# Substitutions in a nanobody directed at a DUF995 protein

The target, a DUF995 domain-containing protein from Gammaproteobacteria: MLTLNAKKSVYLTLAAAVTSAALLVSGAANANSAPSAQEISDAVSDHSYQGSMSEPNSGFNEYYAPDGTIHGKGYTGEWTTRAGEMCFAYGEGPTCYGVSLDGPSMVLRMDGEIKGSGMLIPGNTVK

The starting binder, a nanobody: DVQLQASGGGSVQAGGSLRLSCVASQNIDNFATLGWYRQVPGSQRERVALIQPGLIEYAGSVEGRFTISRDNAKNSIYLQMNNLKPEDSAVYYCRAYSRTSYWGQGTQVTVSS

The predicted pose of the binder on its target:
Amino acid sequence: MLTLNAKKSVYLTLAAAVTSAALLVSGAANANSAPSAQEISDAVSDHSYQGSMSEPNSGFNEYYAPDGTIHGKGYTGEWTTRAGEMCFAYGEGPTCYGVSLDGPSMVLRMDGEIKGSGMLIPGNTVK
Amino acid sequence: DVQLQASGGGSVQAGGSLRLSCVASQNIDNFATLGWYRQVPGSQRERVALIQPGLIEYAGSVEGRFTISRDNAKNSIYLQMNNLKPEDSAVYYCRAYSRTSYWGQGTQVTVSS
Repeated sequence: MLTLNAKKSVYLTLAAAVTSAALLVSGAANANSAPSAQEISDAVSDHSYQGSMSEPNSGFNEYYAPDGTIHGKGYTGEWTTRAGEMCFAYGEGPTCYGVSLDGPSMVLRMDGEIKGSGMLIPGNTVK
Repeated sequence: DVQLQASGGGSVQAGGSLRLSCVASQNIDNFATLGWYRQVPGSQRERVALIQPGLIEYAGSVEGRFTISRDNAKNSIYLQMNNLKPEDSAVYYCRAYSRTSYWGQGTQVTVSS
């Protein structure tokens, strides 16, 4: 069944409060599940990811356009999602990281270790 | 054109420390990825550490001993290398890239047992 990447393609059907359907799947997020590809995409698309690293003057800011492109200050890249992960390509790659979302906060992990963290801000904040 | 100047290499005894620096001729915010690589003669360059927006990664052989960092105001990238081992001996290169790669000229690190 039925759930779905292009926004919009299917709903409207079942009154059947689409209850289970999905079971699958298993698709409903629960407290212990990683977010789905669509949940990650919805959180990052048309948002900028901002934060700072551990040192002064180490800040970052990049925009994730709905068409799957990344726009930084002087660079571009591509982003995609899959179950539990977001993948980034900046000329090489892609490299994929596990995603945790908590409100506007996004944490990126690999092998259980946090590799990055920051805030998702609606729109393009890259100047 | 972008120039990267690497420095800070040298000779140390095993267990010692070195700090490598790489100064870019332009704003390092202009690059998606900043990193350090190393090469022993006759081998391919291997990735040591990377910084991407919000992300830092290390090769398994150096994790816990090496720390990459950046200072945007100084257009600089650093590699703090602690608890050095003879197998860390190599020429270390900084790299800045997105579509185009720019490399520093390299700085030699030699660790004696």

The site combines strands bearing the target's M53, F60, Y75 and Y97 with loops bearing K73, Y90 and E92. The binder's CDR1 lies by K73 and Y75, CDR2 covers F60 and M53, and CDR3 reaches E92. Numbering is sequential along each chain, with no antibody scheme applied.

All structures and effects here are computed, and no binding has been measured. Each mutant is built on and compared with the reference, the best design up to that point.

## CDR3 and the loop around E92

Does Y97V in the binder weaken its hold on the target? Yes, the predicted hold is far weaker, and the mutant cannot be placed reliably. The tyrosine rests against the target's E92, and a short, branched valine probably cannot supply the same reach or flat surface.

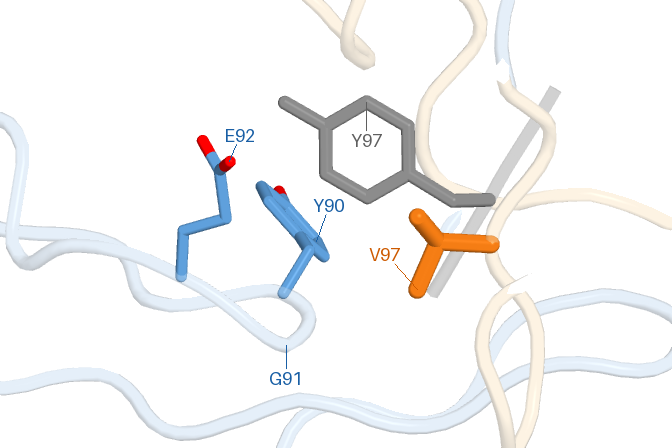
Y97V by the target's Y90, G91 and E92, with the old side chain gray, the new one orange and target residues blue. Dashes in these pictures mark polar contacts in a single prediction; the description keeps to bonds found in a majority of the models.

How would you characterise the effect of S98F? It is very unfavourable for predicted binding, and no dependable pose emerges. The binder's serine only grazes the target's Y75, Y90 and G91, and a rigid phenyl ring may be hard to fit there.

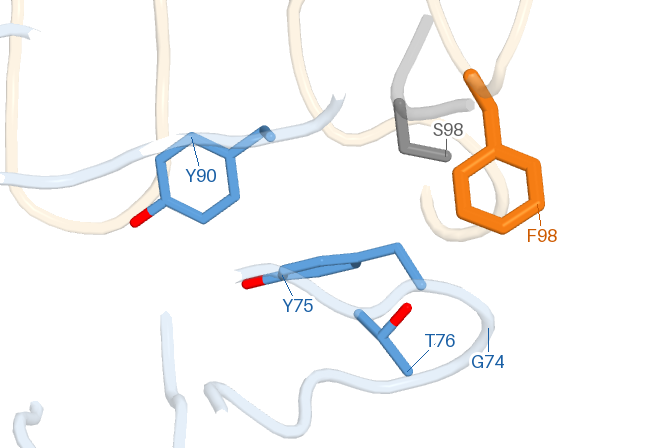
S98F by the target's G74, Y75, T76 and Y90.

## CDR1 and CDR2 along the strands

What is D29E likely to do to binding? It is predicted to enhance it. The binder's aspartate lies against the target's K73, whereas glutamate only brushes G59, K73, G74 and Y75. Elsewhere, binder D71 gains contact with target N57, binder I56 loses its backbone hydrogen bond to target K115, and binder E57 stops packing against target Y97. These contacts do not readily explain the gain. E29 joins the reference.

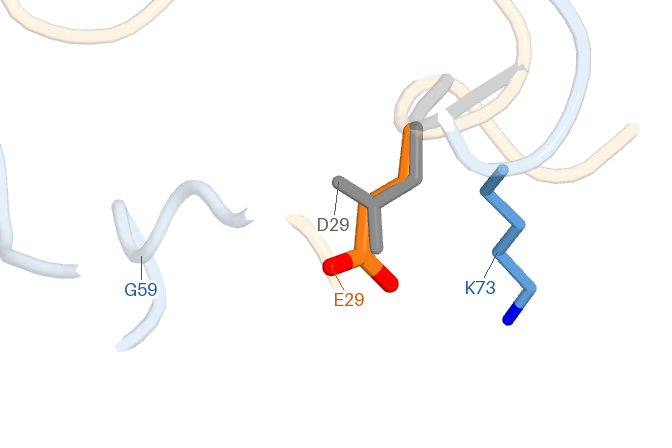
D29E by the target's G59 and K73, with the two designs superimposed.

Does L55M loosen the binder's grip? Yes, the modelled grip is weaker. Both side chains meet the target's Y97 and L108, but methionine trades K115 for F88. Branched leucine may fill this space better than a more flexible chain.

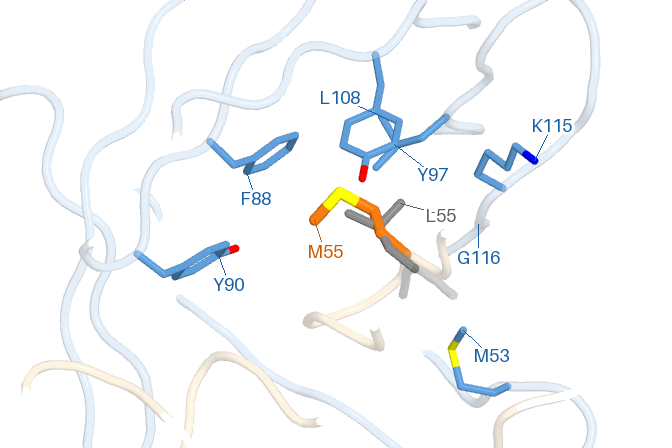
L55M among the target's M53, F88, Y90, Y97, L108 and K115.

What is the effect of E29Y? Predicted binding suffers badly, with no reliable pose. Although the binder's glutamate makes only light contacts, its negative charge may suit the target's nearby K73 better than a bulky neutral ring does.

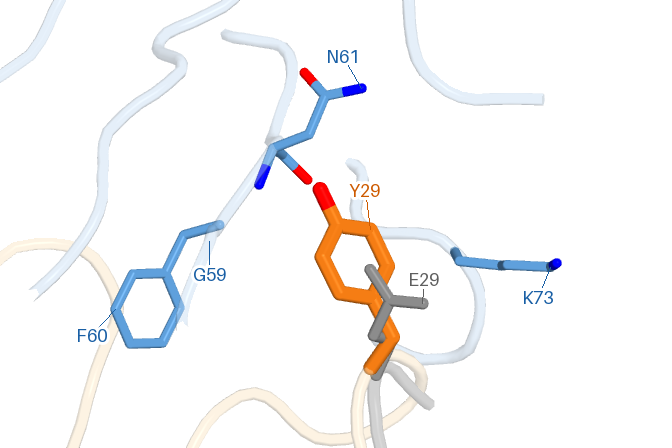
E29Y by the target's G59, F60, N61 and K73.

What should A32P do to binding? It is expected to enhance it. Proline keeps alanine's contacts with the target's Y75 and Y90, while binder I56 regains its backbone bond to target K115 and binder E57 returns to target Y97. The compact ring may sit well against the tyrosines and stiffen CDR1. P32 is carried forward.

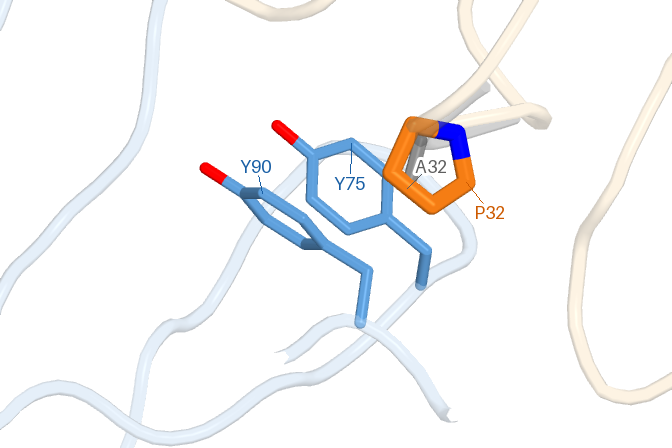
A32P by the target's Y75 and Y90.

Does I56N reduce the hold? Yes, the computed hold falls sharply. Asparagine keeps the backbone bond to the target's K115 but loses isoleucine's packing against M53, suggesting that the methionine needs a hydrophobic partner. Binder D71 gains a hydrogen bond to target N57, while binder Y97 loses one to the backbone of target G91.

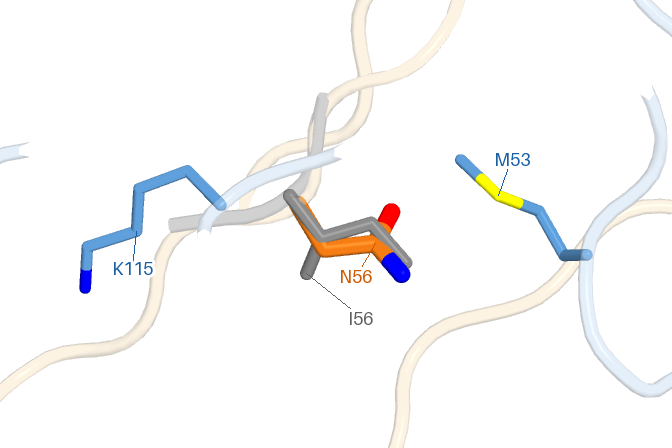
I56N by the target's M53 and K115.

## Contacts across the three binding loops

How does Y97R in the binder affect binding? The prediction is strongly unfavourable, and the pose becomes uncertain. In the reference, the tyrosine lies against the target's G91 and E92 and hydrogen-bonds to the G91 backbone. Arginine might seem a natural partner for E92, but the ring's fit appears to matter more than added charge.

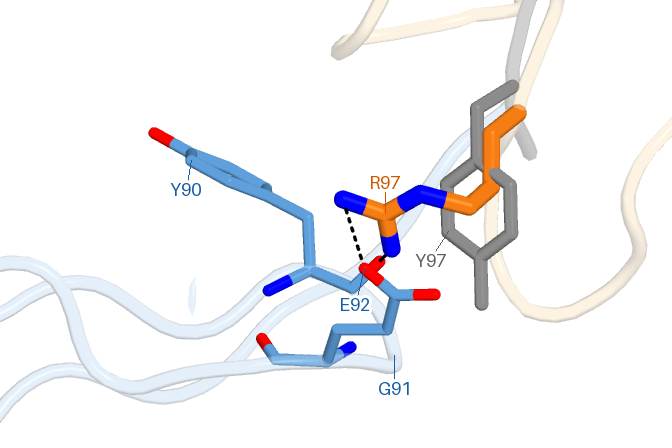
Y97R by the target's Y90, G91 and E92.

What is P53R + I56E + Y97K likely to do? It greatly diminishes predicted binding and leaves no convincing pose. Charged side chains replace the binder's proline on target F60, E62 and Y90, its isoleucine on M53 and its tyrosine on G91 and E92. Burying charges could be costly, but no single substitution can be blamed from this mutant.

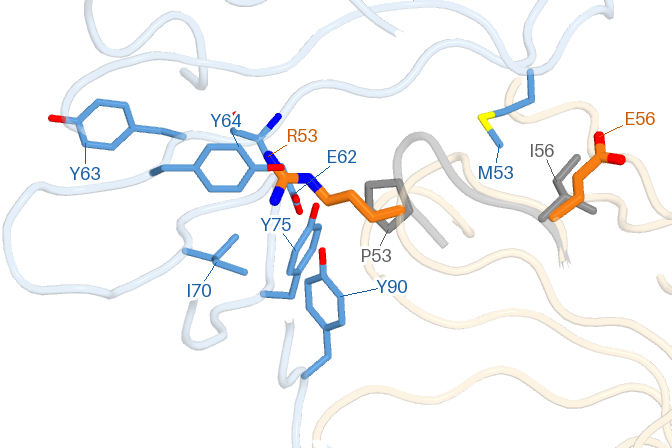
P53R + I56E near the target's M53, E62, Y75 and Y90, with the two designs superimposed.

Does I56P weaken the hold? Yes, the predicted hold is much weaker, and the binder has no settled position. Isoleucine touches the target's M53 and makes a backbone bond with K115. Proline is also nonpolar, but it is shorter and may bend this stretch of CDR2 away from them.

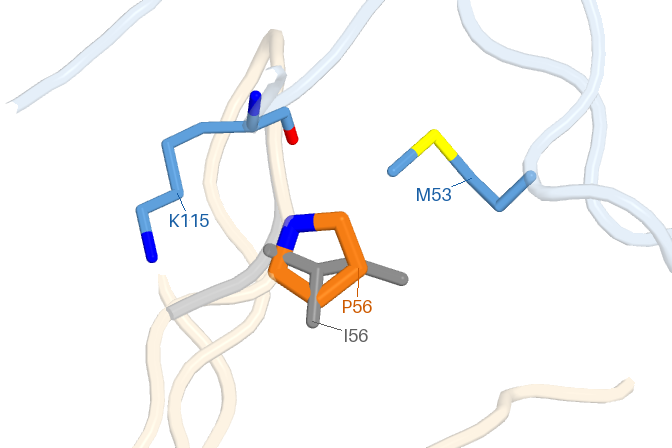
I56P near the target's M53 and K115, with the two designs superimposed.

What is the effect of reversing the earlier change with E29D? Modelled binding suffers. In the current reference, the binder's glutamate packs against the target's K73, whereas aspartate only skims G59, K73 and Y75. The charge is the same, so glutamate's extra length probably helps.

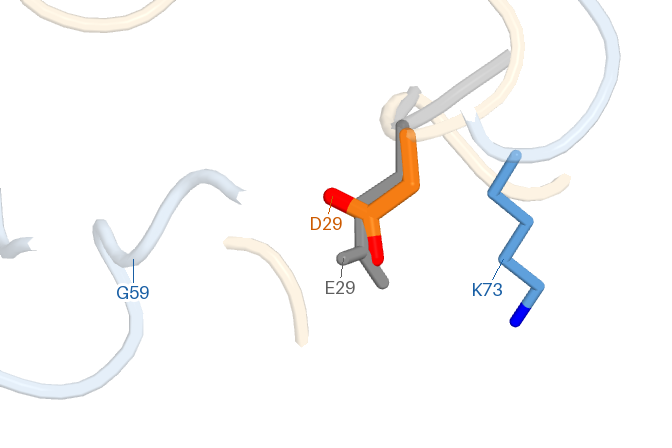
E29D by the target's G59 and K73.

What might P32M do to binding? It is predicted to diminish it severely, with no trustworthy pose. Alanine and proline both fit against the target's Y75 and Y90, so methionine may be too long, and it also gives up proline's rigidity.

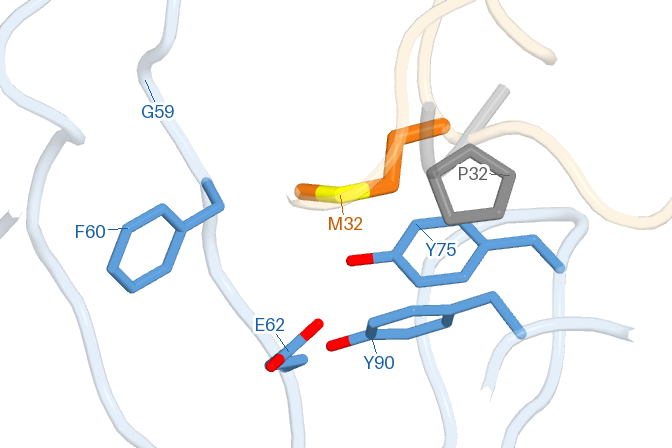
P32M among the target's F60, E62, Y75 and Y90.

Does N30S reduce the binder's hold? Yes, the computed hold drops steeply. Asparagine and serine both make only glancing contact with the target's K73, G74 and Y75, so the contacts do not explain the loss.

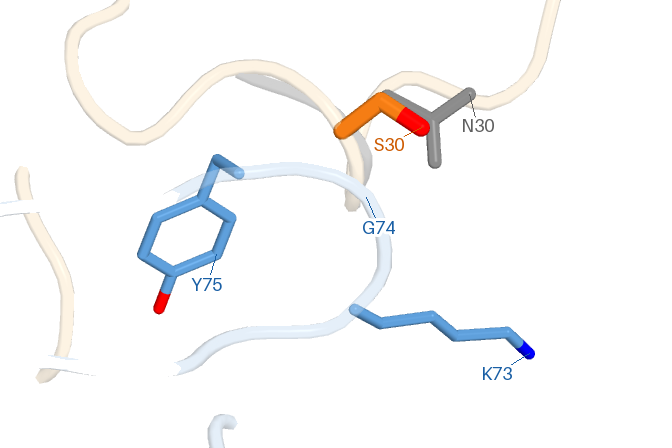
N30S by the target's K73, G74 and Y75.

How would you characterise G54A + I56W + S98K? It is favourable: predicted binding improves, and the pose shifts. Where the binder's glycine made only light contacts, A54 packs against the target's F60, F88 and Y90 and makes a backbone hydrogen bond to target Y97. W56 keeps contact with target M53 and adds E55 and S58, but lacks the backbone bond to K115. K98 just brushes target G74, where serine brushed Y75.

Elsewhere, binder P53 exchanges target E62 for Y75, binder I51 leaves target M53, and binder L55 leaves target Y97. Fuller packing at 54 and 56 is a plausible cause of the gain, though none of the three substitutions is tested alone. All three enter the reference.

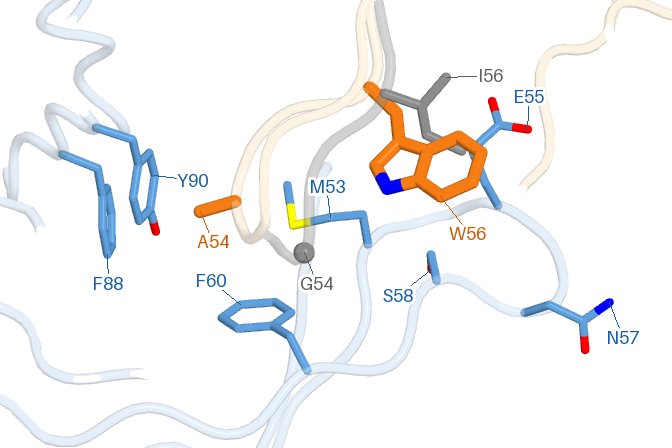
G54A + I56W by the target's M53, E55, S58, F60, F88 and Y90, with the two designs superimposed.

## The CDR2 surface and the CDR1 rim

What is P53L likely to do to binding? It is expected to diminish it greatly. The binder's proline touches the target's F60, Y75 and Y90, but leucine keeps only Y90. The pose moves, and binder A54 leaves target F88, Y90 and Y97 for M53. Binder Y37 and R47 gain a hydrogen bond and a salt bridge, respectively, to target E92, yet these apparently cannot replace the close fit against the aromatic rings.

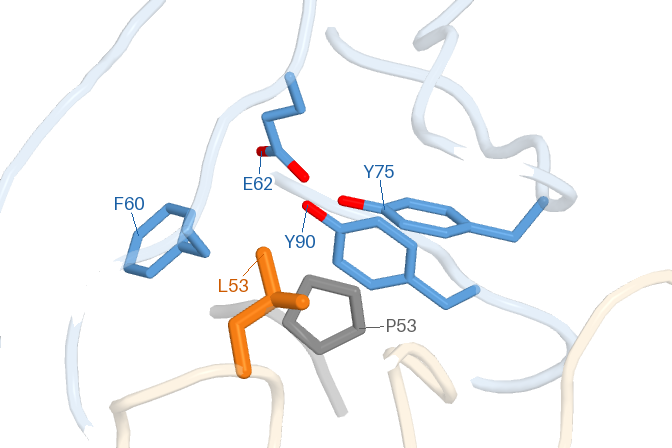
P53L among the target's F60, E62, Y75 and Y90.

Does Y58P loosen the grip? Yes, the predicted grip is far weaker, and no reliable pose is found. The binder's tyrosine only grazes the target's E55, so lost contact explains little. Proline may instead distort the backbone at the end of CDR2.

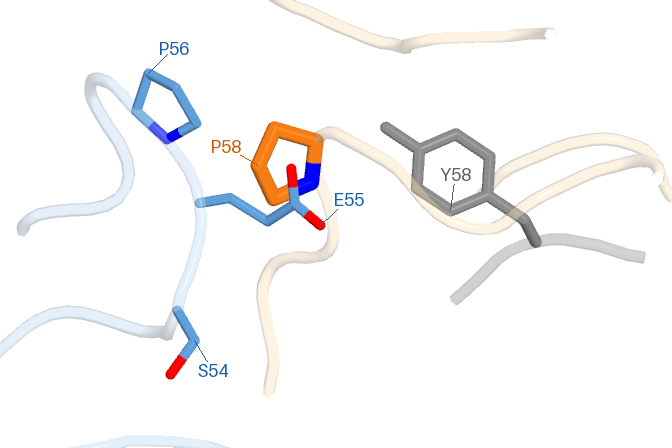
Y58P near the target's S54, E55 and P56, with the two designs superimposed.

What is the effect of E29Y + N30R + A54P? Computed binding suffers heavily, and the pose is unresolved. The binder's E29 and N30 sit lightly by target K73, G74 and Y75, while A54 lies against F60, F88 and Y90 and bonds through its backbone to target Y97. Proline could upset that fit, but E29Y alone was already damaging in an earlier design, so the cause cannot be pinned on it.

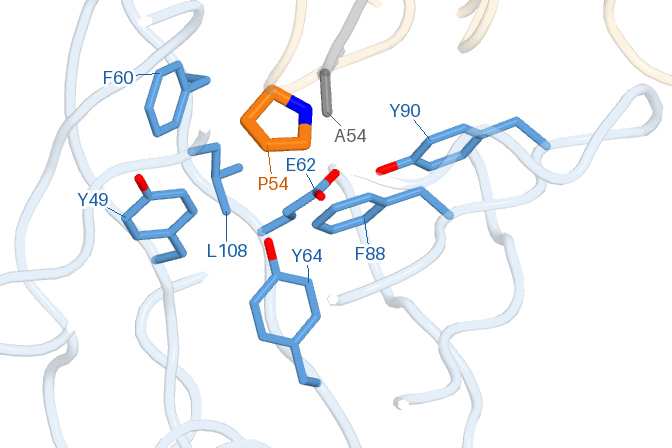
A54P among the target's Y49, F60, F88, Y90 and L108.

What should Q52K do to binding? It is predicted to diminish it sharply. Lysine gives up glutamine's packing against the target's Y90 for a hydrogen bond to T95. Binder P53 also loses target F60, and binder A54 loses Y90. Binder L55 regains target Y97 and binder R70 bonds to the backbone of target G59, but the lost aromatic contacts seem to count for more.

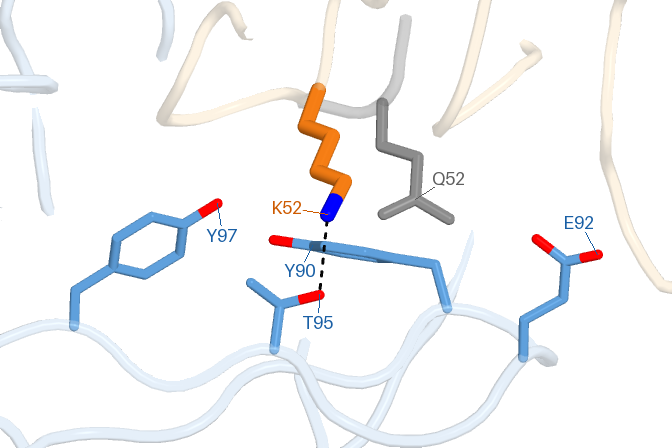
Q52K by the target's Y90, E92, T95 and Y97.

Does E29R reduce the hold? Yes, the modelled hold is much weaker. Both side chains only skim the target's K73 and Y75, so the contacts reveal no cause. Repulsion between arginine and K73 is plausible, and fits the better showing of both acidic residues here.

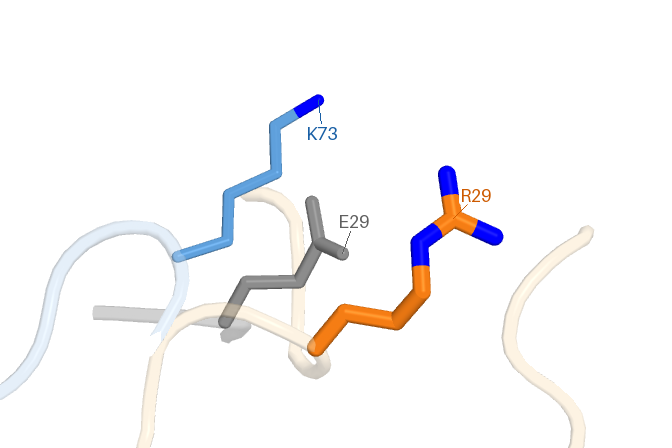
E29R by the target's K73.

## What the target asks of a binder

The best design carries D29E + A32P + G54A + I56W + S98K: DVQLQASGGGSVQAGGSLRLSCVASQNIENFPTLGWYRQVPGSQRERVALIQPALWEYAGSVEGRFTISRDNAKNSIYLQMNNLKPEDSAVYYCRAYKRTSYWGQGTQVTVSS

Its predicted binding is far better than that of the starting design, and its interface is modelled with confidence.

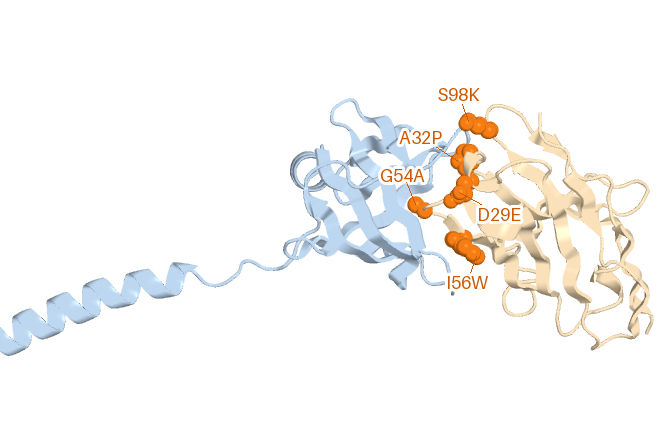
The final complex, with the target pale blue, the binder pale orange and side chains that differ from the start as orange spheres.

The predictions favour compact side chains against the target's aromatic patch of F60, Y75, F88 and Y90. The binder's P32, P53 and A54 fill that role, with Q52 resting on Y90. Binder position 56 appears to need a sizeable hydrophobic group against target M53, either isoleucine or tryptophan, though the support for W56 and A54 comes only from a combined mutant. In CDR3, R95 forms a salt bridge with target E92, and the binder's tyrosine at 97 is preferred against G91 and E92. Near target K73, binder position 29 does best with an acid, glutamate ahead of aspartate.

The predictions argue against longer side chains at binder positions 32 and 53, lysine at 52, asparagine at 56, proline at 56 or 58, valine or arginine at 97, phenylalanine at 98, and tyrosine or arginine at 29. They also favour keeping the binder's N30, L55 and Y58, even though these make little close contact in the final model.